Mutations in a nanobody against a MIP18 family-like protein

The nanobody covered a largely nonpolar surface, formed by helices and a neighbouring loop, on a MIP18 family-like domain-containing protein from Pseudomonadota. All structures and binding outcomes were computed, not measured.

Target sequence: MDRGLRDRVEQALTSVIDPETGRDLVAMGLIYGIRTEGGLAEVEMTTTTRGCPLSEMLRLGAEAAVAGVPGVARAEVRLTWDPPWTPERMRPL

Starting nanobody: DVQLVESGGGLVQAGGSLRLSCAASGFTSSLIAEYWGRQAPGKGREWVSFISGKDGTTAYASSVKGRFTISRDNAKNTLYLQMNNLKPEDTALYYCAKMYLANGPVPTSWGQGTQVTVSS

Structure prediction before any mutation:
Amino acid sequence: MDRGLRDRVEQALTSVIDPETGRDLVAMGLIYGIRTEGGLAEVEMTTTTRGCPLSEMLRLGAEAAVAGVPGVARAEVRLTWDPPWTPERMRPL
Amino acid sequence: DVQLVESGGGLVQAGGSLRLSCAASGFTSSLIAEYWGRQAPGKGREWVSFISGKDGTTAYASSVKGRFTISRDNAKNTLYLQMNNLKPEDTALYYCAKMYLANGPVPTSWGQGTQVTVSS
Repeated sequence: MDRGLRDRVEQALTSVIDPETGRDLVAMGLIYGIRTEGGLAEVEMTTTTRGCPLSEMLRLGAEAAVAGVPGVARAEVRLTWDPPWTPERMRPL
Repeated sequence: DVQLVESGGGLVQAGGSLRLSCAASGFTSSLIAEYWGRQAPGKGREWVSFISGKDGTTAYASSVKGRFTISRDNAKNTLYLQMNNLKPEDTALYYCAKMYLANGPVPTSWGQGTQVTVSS
């Protein structure tokens, strides 16, 4: 894994705001994993509520943000609710 | 820079209707999504409705489904929320948001909101 690229991907995800809280995806603890290899960036993310239509909006926003990172040739962002998100995953204010 | 201005809020009796507008100005390169949220006094933000910039797919929170309709007029760059059969629990500050691609980052622009008050 290219740690420099992974960190840039994470930083890019901070541009995507959860409309229910006004906080970015990273601050909300919605990003479960980031893997980078050979220009492929794979992101695993969740939302606060399973099945919420906002989930797809946030996934699309995350995908666009990651795809814009220099060094990323392909971005794949997938949703999961296993494990379920909990408020303890949020960063302190 | 995208600026959003909501209008159309006001005081209405229960069972009434309002149409909210969200006018956008400024340049956007690619629209990801537009949505309406609301915040009642002393409560957190609540998502209300969403429309995809990609294919126009719409979605609604269960509390408003069947009563509210989101739409967009691309020629006027304006987002609408038609609110029918309003209830006192719909009382809130309503705000629009636009998620778009800005040459790398994916910012979300927010309006300041328009107040909707539903009397019983």

Numbering runs sequentially along each chain, not by an antibody scheme, and residues belong to the binder unless marked as the target's. Initially, A33 and Y35 (CDR1), F50 (CDR2) and M99 (CDR3) surrounded target M57, while framework W47 lay against target E20, P53 and L54.

Step 1. The sequence containing G104L and V106I, both in CDR3, was predicted to bind more loosely than the starting design. G104 had grazed target A64 and A65, while V106 had rested on target G61, A64 and A65 and hydrogen-bonded through its backbone to target S15. The variant could not be placed reliably; larger side chains may have crowded this helix face.

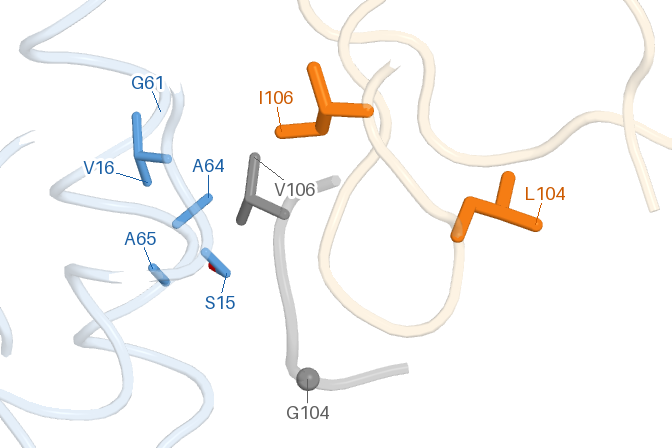
V106I and G104L overlaid on the earlier pose near target S15, G61, A64 and A65, with old side chains gray, new ones orange and target residues blue. These views use one predicted model apiece and draw its polar contacts as dashes; the discussion ignores those that don't recur across predictions.

Step 2. With M99Y, L101I and V106S in CDR3, predicted binding suffered. M99 had leaned on target M57, and L101 had brushed target A64. No dependable pose emerged, but a rigid ring at 99 or a small polar serine at 106 could have spoiled the nonpolar fit.

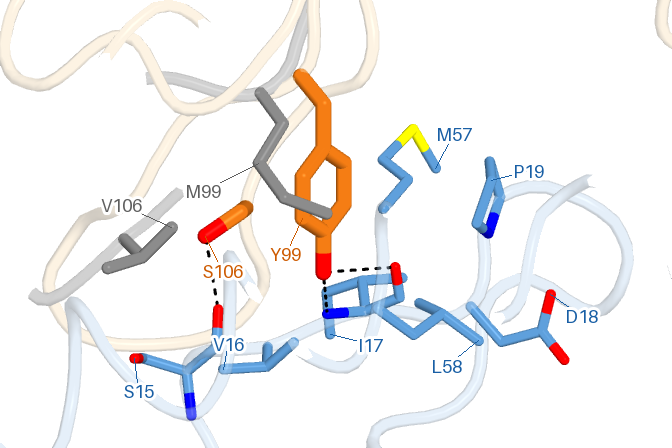
M99Y and V106S with target S15 to P19, M57 and L58.

Step 3. The change was P105L with V106N in CDR3; the modelled hold on the target was looser. P105 had only skimmed target S15, and the new contacts were uncertain. Asparagine's amide plausibly suited the target alanines less well than valine's methyl groups had.

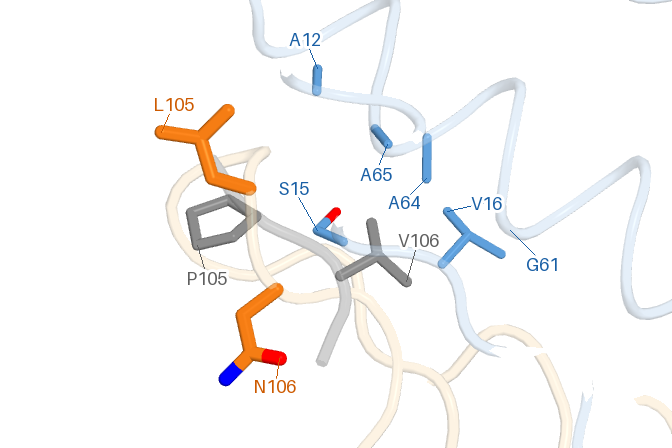
V106N and P105L with target S15, G61, A64 and A65.

Step 4. Here Y35T, F50E and G104Y, one in each CDR, were examined. Predicted binding was greatly diminished. Y35 had packed against target P19 and M57, and F50 against the same methionine. The variant's placement was unresolved, but removing both rings and setting a charge beside methionine probably cost nonpolar burial.

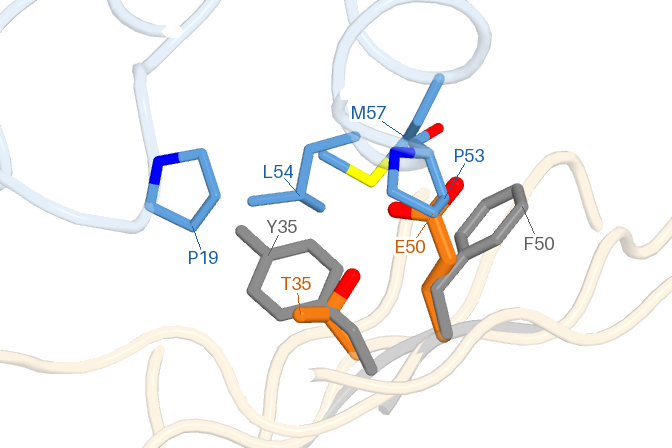
F50E and Y35T overlaid on the earlier pose near target P19, P53, L54 and M57.

Step 5. With M99I and T108Y made in CDR3, the binder was expected to bind worse. T108 had made no lasting contact, and the variant gave no trustworthy pose. Branched isoleucine may have followed the shape of target M57 less well than flexible methionine.

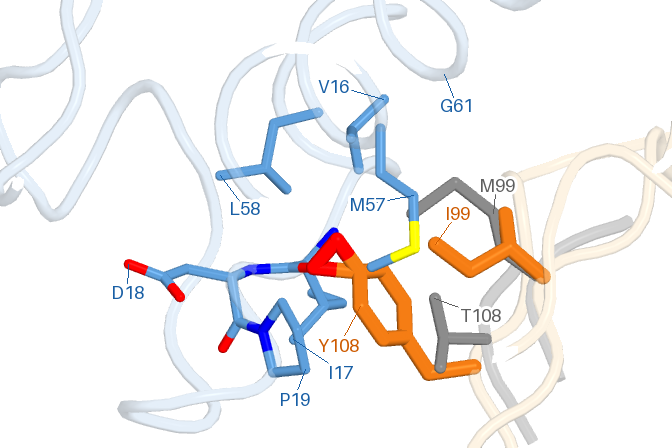
T108Y and M99I with target V16 to P19, M57 and G61.

Step 6. The computed binding call for I32K (CDR1), F50Y and A59I (CDR2) was a large loss. The original residues had contacted target L60, M57 and P53, respectively. Their replacements could not be located with confidence; a charge beside leucine, or extra bulk in CDR2, might have been responsible.

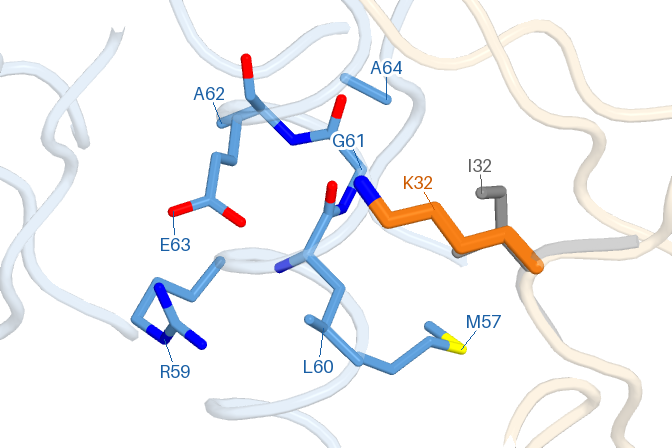
I32K overlaid on the earlier pose near target M57, L60 and A64.

Step 7. The sequence containing E34T (CDR1) and P107Y (CDR3) was predicted to bind more tightly, and replaced the starting design as the current lead. Position 34 made no steady contact before or after, and Y107 gave up proline's faint touch on target S15. Elsewhere, W47 gained target C52, W110 lost target P19, and V106 lost its hydrogen bond. These contacts did not explain the gain.

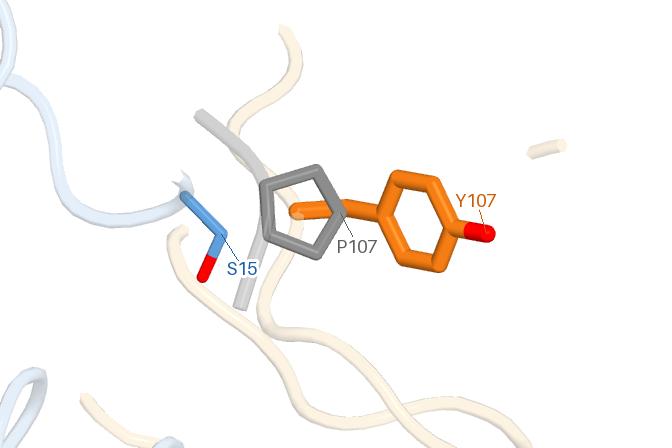
P107Y with target S15.

Step 8. In the case of M99L and V106Q, predicted binding suffered severely. M99 had covered target M57, and V106 target A64 and A65. No reliable arrangement was found. Leucine's branching and glutamine's long polar side chain were both plausible causes.

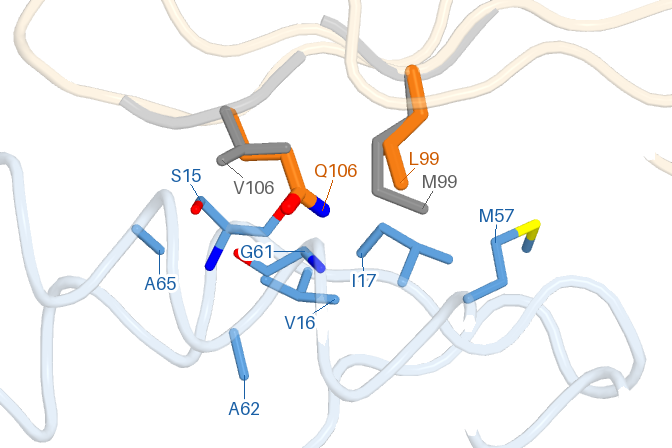
V106Q and M99L overlaid on the earlier pose near target S15, M57, G61 and A65.

Step 9. The mutations were Y35N (CDR1) and S52G (CDR2); the computed hold was much looser. S52 had only grazed target L60, whereas Y35 had bridged target P19 and M57. The pose was uncertain, but asparagine was probably too short and polar to span that pair.

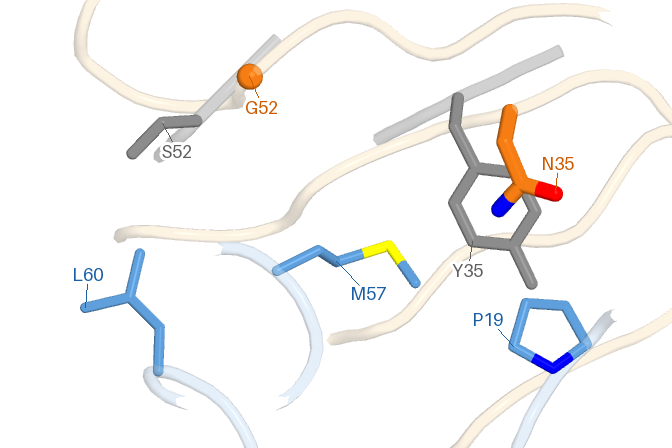
Y35N and S52G with target P19, M57 and L60.

Step 10. When I32D and F50L were examined, predicted binding was sharply diminished. In the current lead, I32 lay on target L60 and A64, and F50 on target P53 and M57. The new contacts could not be assigned, but aspartate is costly to bury, and leucine lacks phenylalanine's broad face.

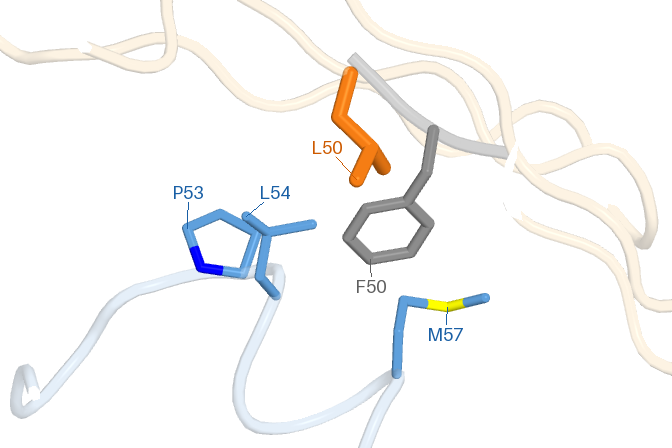
F50L with target P53, L54 and M57.

Step 11. Once S30N (CDR1) and S52A (CDR2) were made, the binder was expected to bind far better, and both were carried forward. Position 30 remained without steady contact, and A52 brushed target L60 as serine had. W47 exchanged target C52 for target P19 and M57, and V106 recovered its backbone hydrogen bond to target S15. Removing a hydroxyl near leucine may have helped the surfaces settle together, although neither mutation was tried alone.

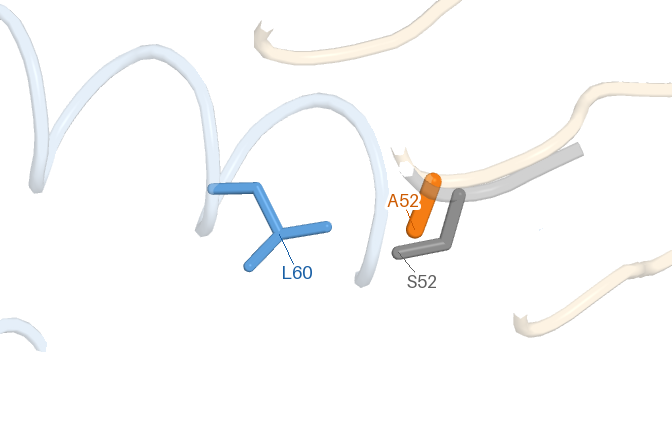
S52A with target L60.

Step 12. The computed binding call for T57Y (CDR2), L101M and P105R (CDR3) was a gain, and all three entered the current lead. Unlike threonine, Y57 just reached target E56, which F50 now also contacted. M101 kept leucine's packing against target A64, while R105 lost proline's light touch on target S15. V106 lost its hydrogen bond and its packing against target S15 and V16. Added coverage around target E56 may have outweighed those losses.

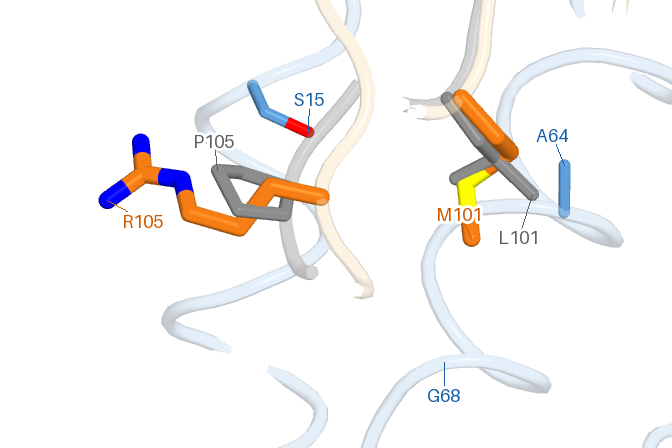
L101M and P105R with target S15, A64 and G68.

Step 13. The sequence containing A33M, F50V and V106Q was predicted to bind far more loosely. A33 and F50 had flanked target M57, and V106 had met target A64 and A65. With no credible pose, the cause stayed open: crowding at 33, a gap at 50 or polarity at 106.

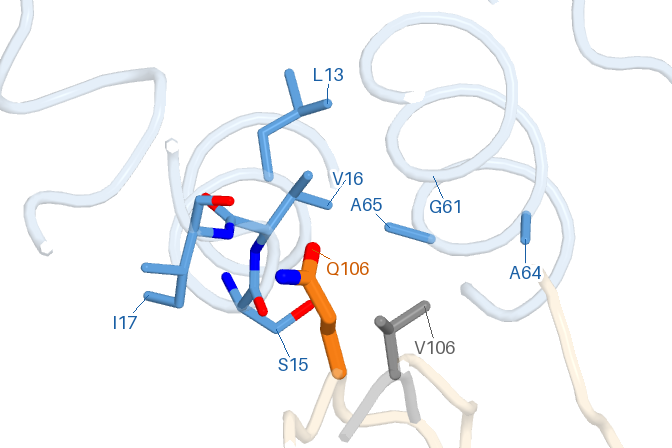
V106Q overlaid on the earlier pose near target S15, G61, A64 and A65.

Step 14. With Y57K and V106H, predicted binding suffered greatly. K57 lost tyrosine's slight contact with target E56, F50 shifted from target E56 to target P53, and W47 left target P19. H106 hydrogen-bonded to the backbone of target S15 and packed against target S15, V16, G61 and A65, but no longer target A64. The new contacts perhaps failed to repay those losses and the burial of a polar ring.

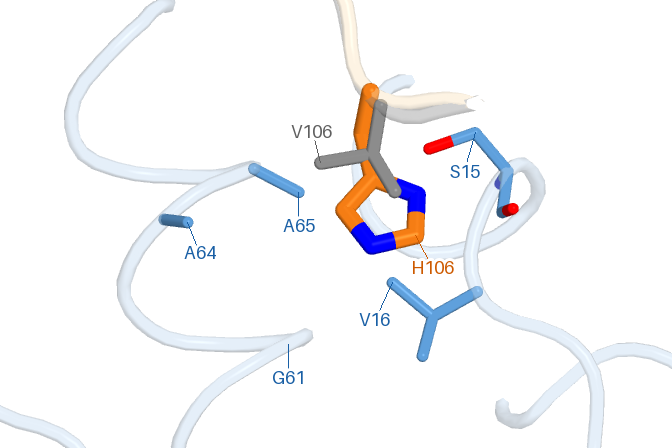
V106H with target S15, V16, G61, A64 and A65.

Step 15. The change was Y35K with F50L; the modelled hold became much looser. Between them, the two rings had covered target P19, E56 and M57. The variant had no well-defined pose, and charged lysine and smaller leucine presumably replaced that aromatic surface poorly.

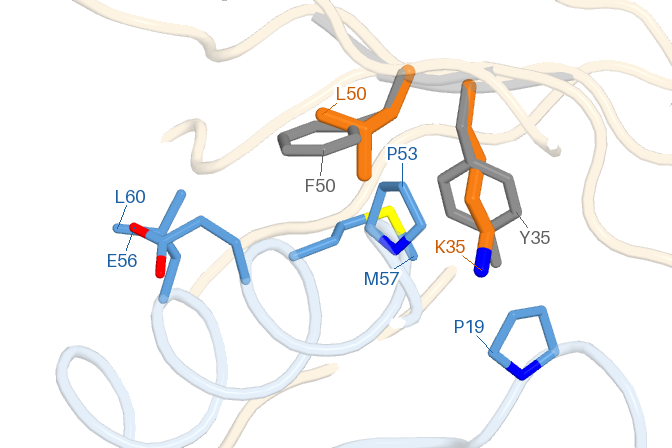
F50L and Y35K overlaid on the earlier pose near target P19, E56 and M57.

Step 16. Here I32Y and Y35R in CDR1 were examined, and predicted binding was strongly diminished. I32 had met target L60 and A64, and Y35 target P19 and M57. Placement was doubtful, but tyrosine may have been too bulky for the first site, or arginine too polar for the second.

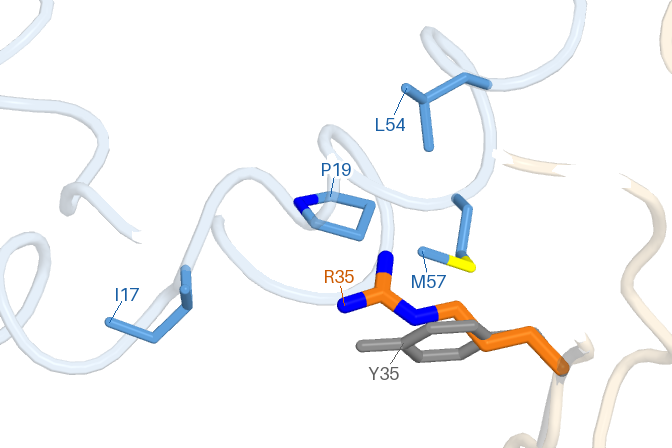
Y35R overlaid on the earlier pose near target I17, P19, L54 and M57.

Step 17. With I32T (CDR1) and G104A (CDR3) made, the binder was expected to bind far worse. It adopted a different pose, in which T32 merely skimmed target M57, whereas isoleucine had covered target L60 and A64. G104 had grazed target G68; A104 instead formed a backbone-to-backbone hydrogen bond with target I17. That bond apparently did not make up for the lost packing.

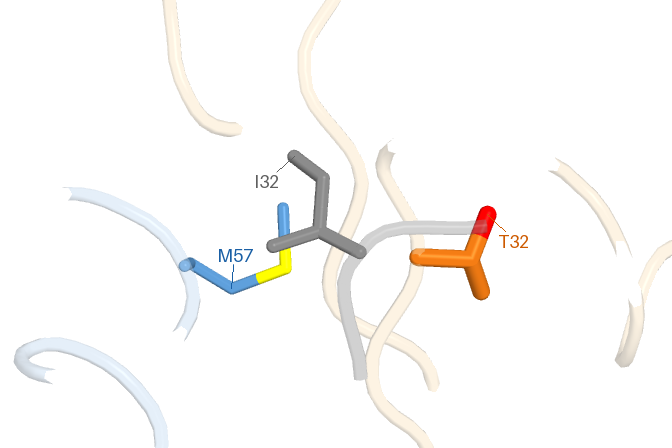
I32T with target M57, the earlier binder overlaid on the new pose.

The best design came from step 12 and was predicted to bind far better than the start, with a confidently modelled interface. It carried S30N, E34T, S52A, T57Y, L101M, P105R and P107Y.

Final nanobody: DVQLVESGGGLVQAGGSLRLSCAASGFTSNLIATYWGRQAPGKGREWVSFIAGKDGYTAYASSVKGRFTISRDNAKNTLYLQMNNLKPEDTALYYCAKMYMANGRVYTSWGQGTQVTVSS

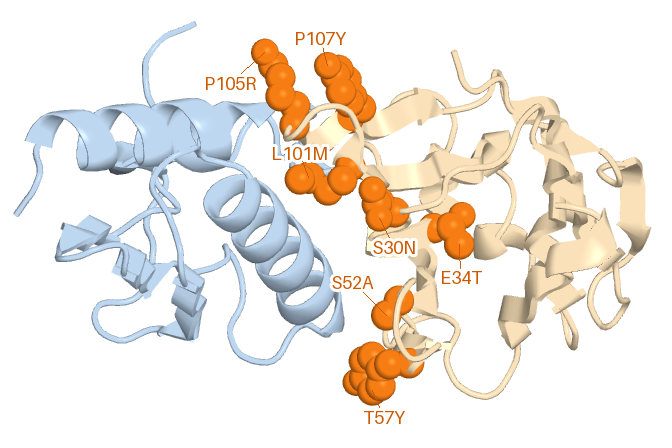
The final complex, with the target pale blue, the binder pale orange and side chains differing from the start as orange spheres.

The predictions favored a nonpolar enclosure for target M57: aromatic Y35 and F50, small A33, flexible M99 and framework W47. Along the same helix they favored aliphatic I32 on target L60 and A64, nonpolar M101 on target A64, and compact V106 on target A64 and A65. The framework covered the target loop, with W110 on target I17, R45 on target E20, and W47 on target P19 and E20, making a backbone hydrogen bond to the latter.

Because mutations always came in groups, preferences at single positions remained inferences. Predicted gains came from groups that mostly altered the rim of the interface or positions outside it, whereas every variant that changed I32, Y35, F50, M99, G104 or V106 fared worse. The predictions thus favored keeping those residues, avoiding new charge or bulk against the nonpolar patch, and not trading established packing for a hydrogen bond.